Interviewer: What surface does this nanobody cover?

Designer: It lies across a helix, the loop that follows it and an exposed strand of a nucleotidyltransferase domain-containing protein from Microbacteriaceae. Every structure and outcome we discuss is a computed prediction, with no assay behind it.

Interviewer: The target's sequence is: MTIPAVSGDYALLPPGRHSATLAEMETYFVSQAPFSSERELLFQAFKTWLSIVDQLLPSSRYWVDGGFVTHKPWSAPSDVDVMILCKQEAVDALKQEEQTRLEQLFTSAAAGMPRFQPMGGLVDAFLCYRGTNGKADYWMKQWSRVKDSDGNEVLGVEKGFLEVLP

The starting nanobody is: QVQLQESGGGLVQPGGSLRLSCAASGFTSPLTIFSWVRQAPGEGREWVSAILWGSRQTYYADSVKGRFTIARDNVKNTLYLLMDSLKSDDTAVYYCARQSLAQQDLDEADIWGQGTQVTVSS

Predicted structure:
């Protein structure tokens, strides 16, 4: 298994981006994790989401973060946090119907409007265009930040996240 | 780059109707949210309505639900706000705004129009 062990009071992955297959993710973050029954539903939703999105945007990268990629013992995760990293040209080349379908597969949260999450709320999905502007590095840093149960950043602590190989 | 220009504001009696337009110039990405936001004198900005450009899924603030309708016209590249049953509380400058769903745009400022005045008075 290529996924390193979680540790510490928050049961977090060590800092860095850790490659994992879907099978490895299922084993470590569903079967061997607390709240495995609740996690099974989330994982099935994530797999379905991933299958649809990867078919629309092949050769993309997928980063998974949030409570799902922990073994925190005090509550089940509510969703799977995922970001696709894809080329803007690939999105722009999709047919209109495909672009509309893609729009329904990502979280939307403009100022003041109700938050929408795909897969009945079980997946919290974000899209980042690949490029030379450093946006991937920015999100890698954001997803390394640790938050306590009140949502406040825990300073001086970093965590890891997964890159999932579809 | 996208630039936005509102029009269609004016003076109207309570119970009346107006249609606001927002002309978008430049190419619009399919992963885009357009919104109407209003600001009364001395107040903060209040979100009114939004539409996802691709799917046409719409959202409304409770204060305008059932009275206002947001719509778009892809051929004219124009956003509309149809306002019915207007009340004095609807008096404000109305702005259209654009936000991207793609995360690389989180560091960019929202794109805003110049605003159009709506005044509801008897």
């Amino acid at each position: 298994m290529t996924i390193p062990a979680v540790s510490g009071d928050y049961a977090l992955l060590p800092p860095g981006r850790h490659s994992a297959t879907l099978a490895e993710m299922e084993t470590y973050f569903v079967s061997q994790a607390p709240f495995s029954s609740e996690r099974e539903l989330l994982f099935q939703a994530f797999k379905t989401w991933l299958s649809i999105v990867d078919q629309l945007l092949p050769s993309s990268r997928y980063w998974v973060d949030g409570g799902f990629v922990t073994h925190k013992p005090w509550s089940a995760p509510s969703d799977v946090d995922v970001m696709i990293l894809c080329k803007q040209e690939a999105v722009d080349a999709l047919k209109q119907e495909e672009q509309t379908r893609l729009e329904q597969l990502f979280t939307s949260a403009a100022a003041g409007m109700p938050r929408f999450q795909p897969m009945g709320g079980l997946v919290d999905a974000f899209l980042c265009y690949r490029g030379t502007n450093g946006k991937a590095d920015y999100w890698m840093k954001q997803w390394s930040r640790v938050k306590d149960s009140d949502g406040n950043e825990v300073l001086g602590v970093e965590k890891g996240f997964l890159e999932v190989l579809p | 780059q996208v630039q936005l220009q509102e029009s269609g504001g004016g003076l109207v009696q309570p119970g009346g109707s107006l249609r606001l337009s927002c002309a978008a110039s430049g190419f619009t990405s399919p992963l885009t949210i357009f919104s109407w936001v209003r600001q009364a004198p001395g107040e903060g900005r209040e979100w009114v309505s939004a539409i996802l450009w691709g799917s046409r899924q719409t959202y409304y603030a409770d204060s305008v639900k059932g009275r206002f309708t947001i719509a778009r016209d892809n051929v004219k590249n124009t956003l509309y706000l149809l306002m019915d049953s207007l009340k004095s509380d609807d008096t404000a400058v109305y702005y259209c705004a654009r936000q991207s769903l793609a995360q690389q745009d989180l560091d960019e400022a929202d794109i805003w129009g110049q605003g159009t005045q709506v005044t509801v008075s008897s």

With each chain numbered sequentially, rather than by an antibody scheme, where do they meet?

Designer: The binder's CDR2 gathers around target E103, its framework W47 rests on target G112 and M113, and CDR3 pairs its backbone with target L127. Each design is built on the best so far, the incumbent, and its swaps carry forward only if it does better.

Interviewer: What does A102Y+D105Y do in CDR3?

Designer: Predicted affinity is lower. Binder A102 originally sits against target L127 and Y129, while D105 grazes target K135. The variant cannot be placed reliably, so contacts cannot tell us which tyrosine is responsible.

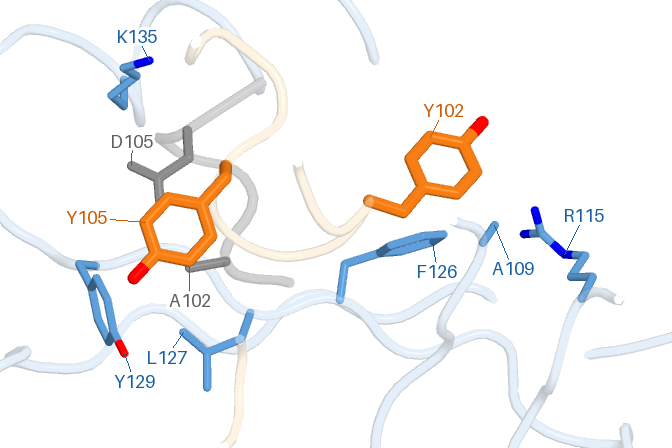
A102Y+D105Y laid onto the earlier pose near target L127, Y129 and K135, with old side chains gray, new ones orange and target residues blue. The close-ups each come from a single predicted structure, whose polar contacts are dashed; some don't hold up in repeat predictions, and the text doesn't count them.

Interviewer: And A50Y+L106D?

Designer: Computed binding goes down. Binder Y50 presses on target M113, which alanine only brushed, but binder Y59 loses that contact. Position 106 trades faint contact with target K135 and W139 for faint contact with Y138. Crowding around the methionine is plausible, though neither swap is isolated.

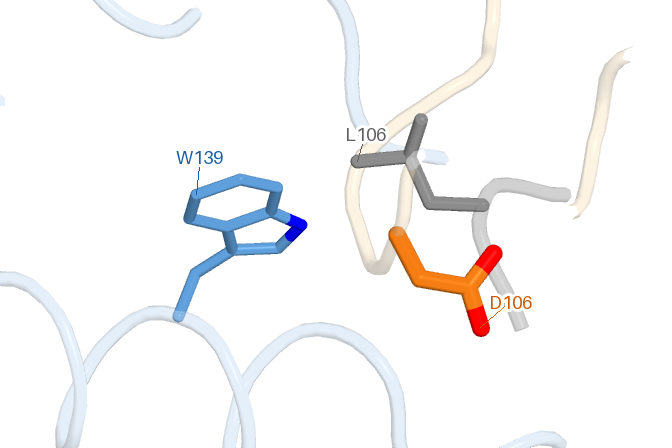
L106D beside target W139.

Interviewer: What about G54L+Q103M?

Designer: Predicted affinity is higher, making this the incumbent. In CDR2, L54 keeps glycine's backbone hydrogen bond to target E103 and adds packing against target Q99, T100 and E103. In CDR3, M103 keeps the backbone pairing and nestles among target M83, F126, L127 and W139. Both appear to bury more surface without sacrificing those bonds, so the credit cannot be divided.

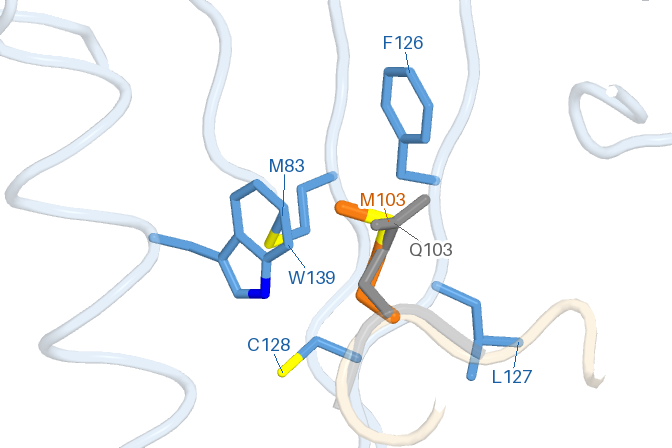
Q103M among target M83, F126, L127 and W139.

Interviewer: How does F34L+S55T fare?

Designer: It is predicted to be harmless, with no gain. Binder position 34 has no consistent target contact either way. Threonine preserves serine's hydroxyl and its hydrogen bonds to target E103, which may explain the tolerance, although binder W53 loses its backbone bond there.

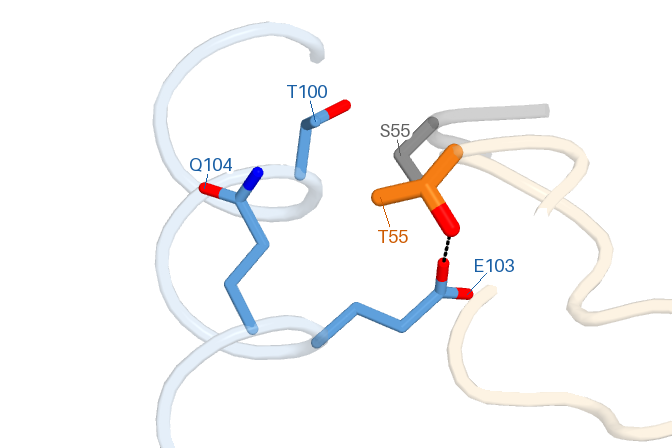
S55T beside target T100, E103 and Q104.

Interviewer: What happens with Q104N+D107G?

Designer: Computed binding holds steady. Binder Q104 hydrogen-bonds to the backbone of target Y129 and lies against T132 and K135, whereas the shorter asparagine hardly reaches the target. Glycine removes binder D107's salt bridge to target K135. Apparently these contacts are dispensable here.

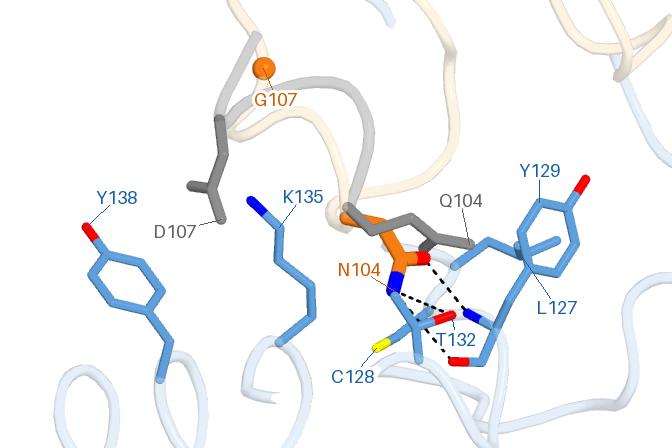
Q104N+D107G near target Y129, T132 and K135.

Interviewer: And A102I+Q104M?

Designer: Predicted affinity is about the same. Binder I102 touches target L127 as well as Y129, while M104 gives up glutamine's contacts and makes a backbone hydrogen bond to target K135. The gains and losses may cancel.

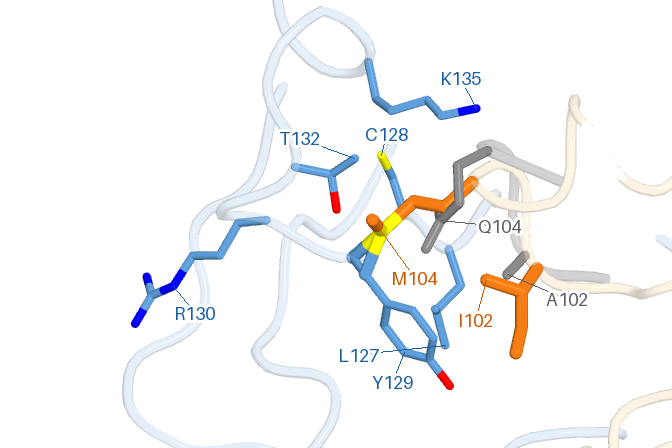
A102I+Q104M near target L127, Y129, T132 and K135.

Interviewer: What comes of I33E+Q104E?

Designer: The pair is predicted to impair binding severely. In the incumbent, I33 of CDR1 rests on target S108, and binder Q104 bonds to target Y129's backbone. No trustworthy placement emerges for the variant. Burying negative charge could be costly at either site, but that is an inference.

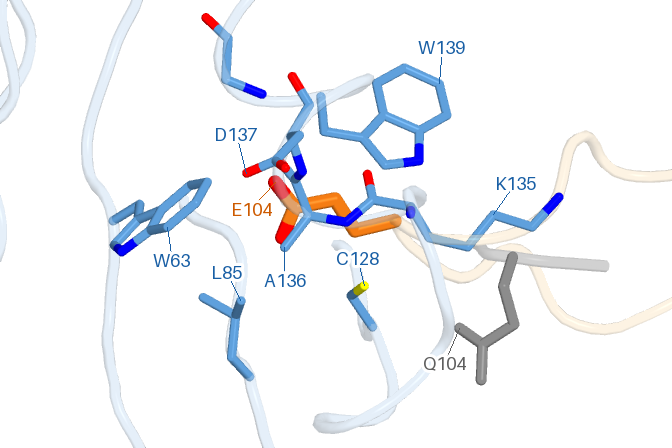
Q104E laid onto the earlier pose, near target C128, K135, D137 and W139.

Interviewer: How about Q99R+M103D?

Designer: Computed binding goes up, and both swaps join the incumbent. Binder R99 stays against target A110 but lacks glutamine's bond to the A109 backbone. Binder D103 gives up methionine's hydrophobic contacts, keeps the pairing with target L127, hydrogen-bonds to Y129's backbone and lies against K135.

Nearby, binder Q104 lets go of target Y129 and bonds to W139, while binder D105 gains a salt bridge with target K135. Acidic residues may suit that lysine, but the arginine or the loop's rearrangement could also account for the gain.

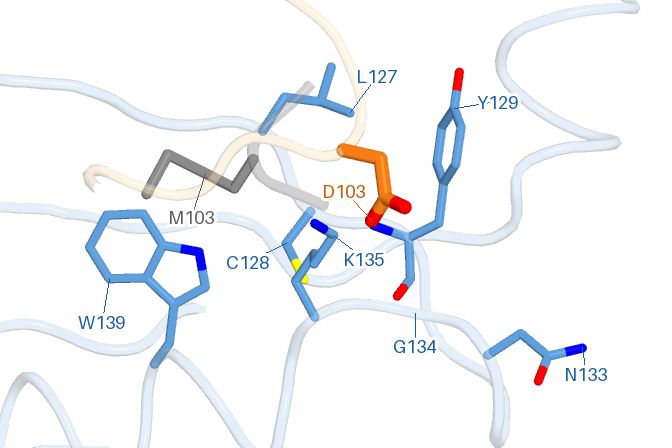
M103D near target L127, Y129, K135 and W139.

Interviewer: What does A102V+Q104D do?

Designer: It is predicted to destabilize the complex. Valine adds contact with target L127, but aspartate loses binder Q104's hydrogen bonds to target L127 and W139, and binder L106 loosens its hold on target Y138 and W139. I suspect the aspartate, whose charged side chain cannot donate a hydrogen bond to a backbone carbonyl as an amide can.

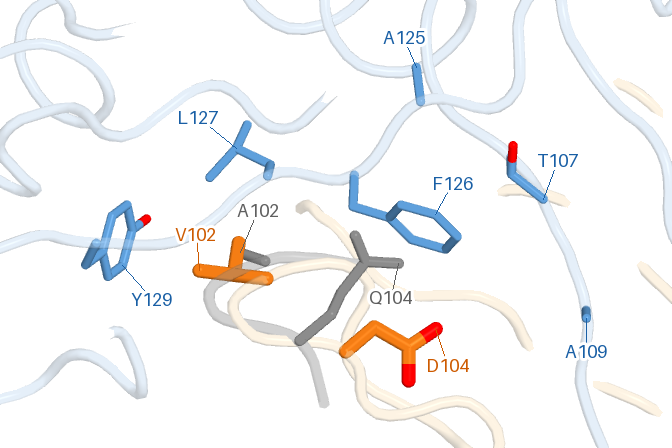
A102V+Q104D near target F126, L127 and Y129.

Interviewer: And D103L+E108G?

Designer: Predicted affinity hardly moves. Leucine keeps the backbone pairing and exchanges aspartate's contacts at target Y129 and K135 for the rings of F126 and W139. Target K135 loses its salt bridges to binder E108 and D105. Hydrophobic packing may make up for the lost polar contacts.

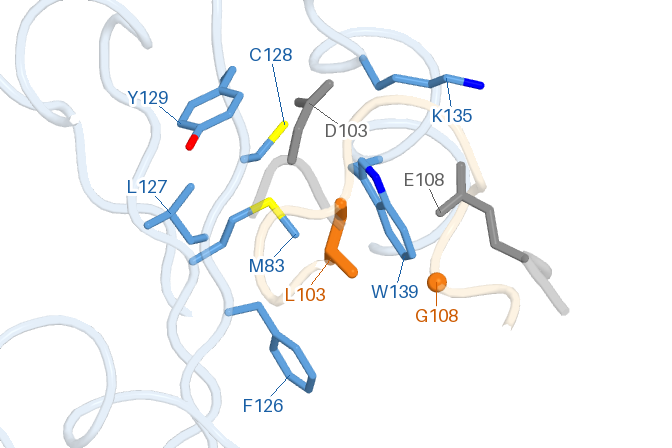
D103L+E108G near target F126, Y129, K135 and W139.

Interviewer: What about A102H+D110E?

Designer: This is predicted to be harmless, and the incumbent stays. Histidine reaches target L127 in addition to Y129. Glutamate reproduces binder D110's packing and hydrogen bond at target A111, as one might expect from a conservative swap.

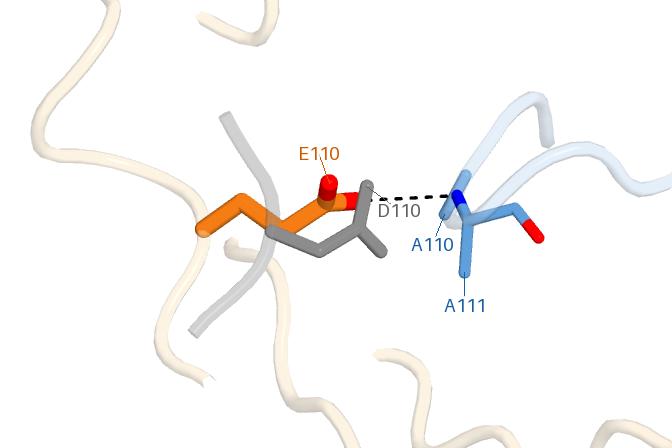
D110E beside target A110 and A111.

Interviewer: How does A102V+E108G turn out?

Designer: Computed binding is essentially unchanged. Valine again adds target L127, and glycine drops the salt bridge from binder E108 to target K135. Tolerance of valine here points toward Q104D as the liability in A102V+Q104D, without proving it.

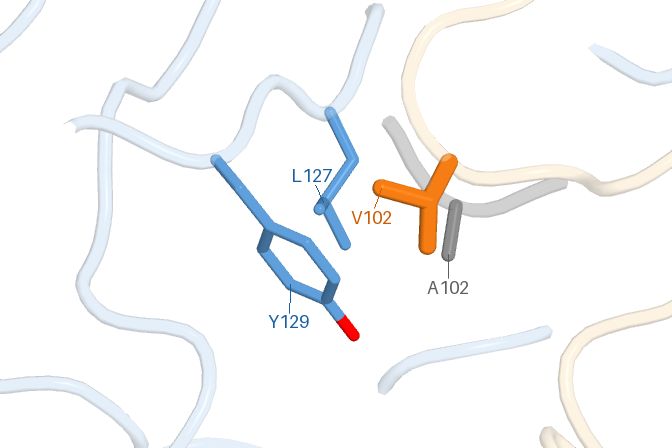
A102V beside target L127 and Y129.

Interviewer: And Q57I+D103L?

Designer: Predicted affinity stays level. In CDR2, I57 settles against target Q104, which the original glutamine only skims. Binder L103 meets target M83, F126 and W139 in place of Y129 and K135, while binder L106 loses contacts with target Y138 and W139. The packing seems merely redistributed.

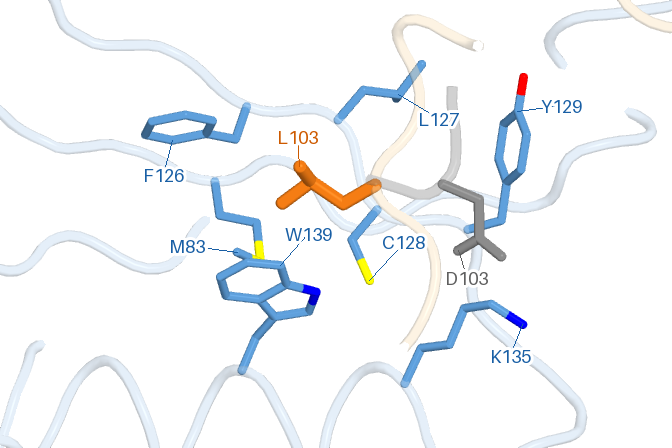
D103L among target M83, F126, Y129 and W139.

Interviewer: What happens with I33L+D103L?

Designer: The pair is predicted to be neutral. Binder L33 touches target M113 just as isoleucine does, suggesting that either hydrophobic shape serves. Binder L103 again turns to target F126 and W139, and binder D105 loses its salt bridge.

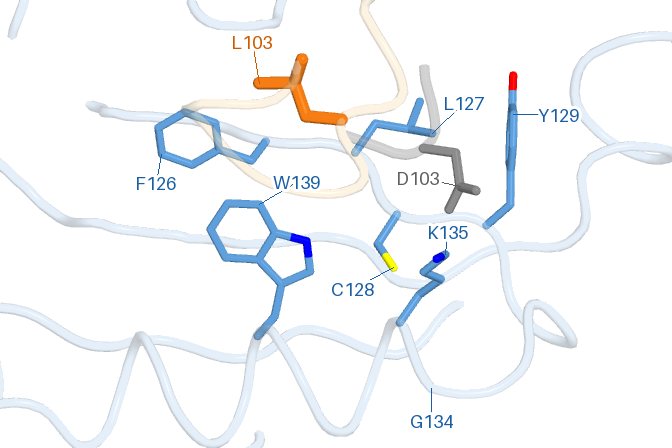
D103L near target F126, K135 and W139.

Interviewer: And D103L+Q104N?

Designer: There is no appreciable change in computed binding. Leucine takes up target F126 and W139, while asparagine leaves glutamine's bonds at target L127 and W139 to bond with T132 and the Y129 backbone. Binder position 104 thus seems to inherit part of D103's role.

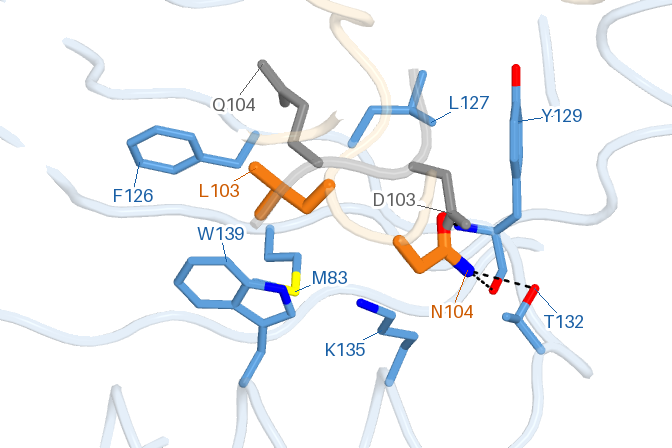
D103L+Q104N near target F126, Y129, T132 and W139.

Interviewer: What does L52V+D103W do?

Designer: Predicted affinity is far lower. Binder V52 still touches target E103, and W103 keeps the backbone pairing while moving to target F126 and W139. Elsewhere, binder A50, W53 and Y59 lose contacts with target M113, E103 and F116, respectively. The bulky tryptophan or shorter valine may shift the nanobody's seating, but the contacts do not fully explain so large a drop.

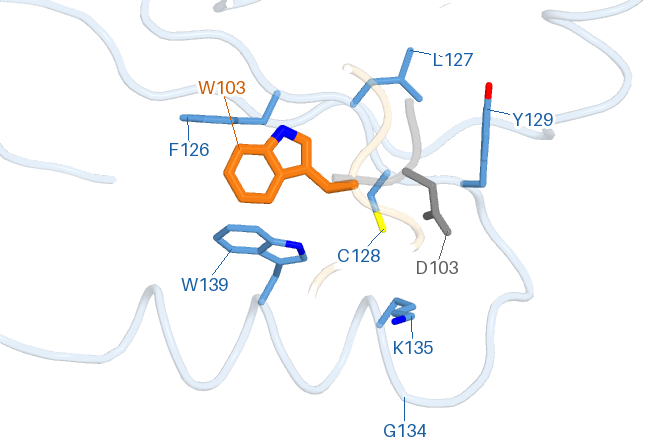
D103W near target F126, L127 and W139.

Interviewer: How about A50I+D103H?

Designer: It is predicted to be harmful. Histidine retains aspartate's main contacts. Binder I50 reaches target A110 as well as M113, but binder I33, W47 and R99 lose target M113, P114 and A110, respectively. As with A50Y, a larger residue may displace its neighbours, though losing aspartate's charge could matter too.

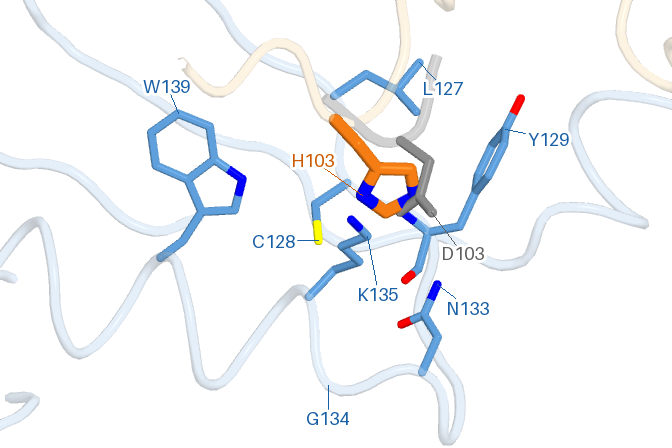
D103H near target L127, C128, Y129 and K135.

Interviewer: And L106W+D110A?

Designer: Computed binding stays about where it is. Binder L106 lies against target F126, Y138, W139 and Q142, whereas tryptophan keeps F126 and finds target A109 and R115. Alanine gives up binder D110's hold on target A111. The new packing may offset those losses.

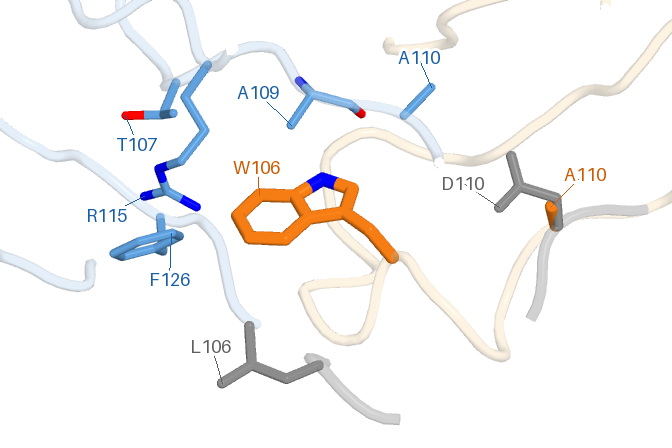
L106W+D110A near target A109, R115 and F126, with the old binder laid onto the new pose.

Interviewer: Which design comes out best overall?

Designer: The one carrying G54L+Q99R+Q103D, with position 103 having passed through methionine. Its predicted affinity is far higher than the starting nanobody's, and confidence in the modelled interface is moderate.

Its sequence is: QVQLQESGGGLVQPGGSLRLSCAASGFTSPLTIFSWVRQAPGEGREWVSAILWLSRQTYYADSVKGRFTIARDNVKNTLYLLMDSLKSDDTAVYYCARRSLADQDLDEADIWGQGTQVTVSS

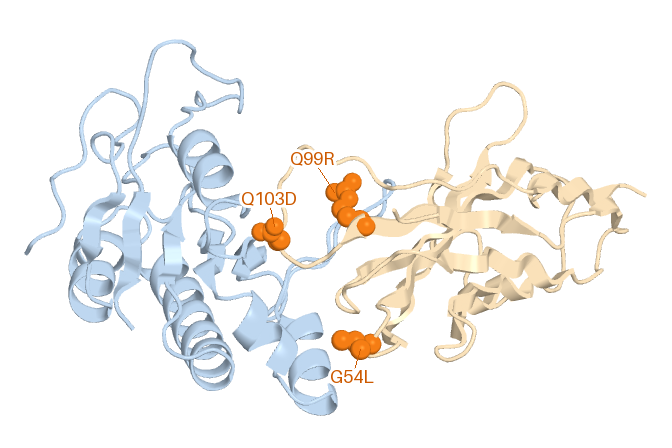
The whole final complex, with the target pale blue, the binder pale orange and the side chains of G54L+Q99R+Q103D as orange spheres.

Interviewer: So what does this target want from a binder?

Designer: Since the swaps come in pairs, preferences at single positions remain inferences. On the helix, the predictions favor hydrogen bonds from binder residues 53 to 55 to target E103, with leucine at 54 and a small hydroxyl side chain at 55. Around target M113, they favor binder W47 and Y59, isoleucine or leucine at 33, and alanine at 50.

Along the strand, they favor backbone pairing between binder 103 and target L127. That side chain can be aspartate, facing target Y129 and K135, or leucine, facing F126 and W139. Binder 104 accepts glutamine, asparagine or methionine, 102 tolerates moderate enlargement, and 106 suits a hydrophobic residue. Individual salt bridges to target K135 appear expendable.

The predictions argue against acidic residues at binder 33 or 104 and extra bulk at 50, and against the combinations A102Y+D105Y and L52V+D103W.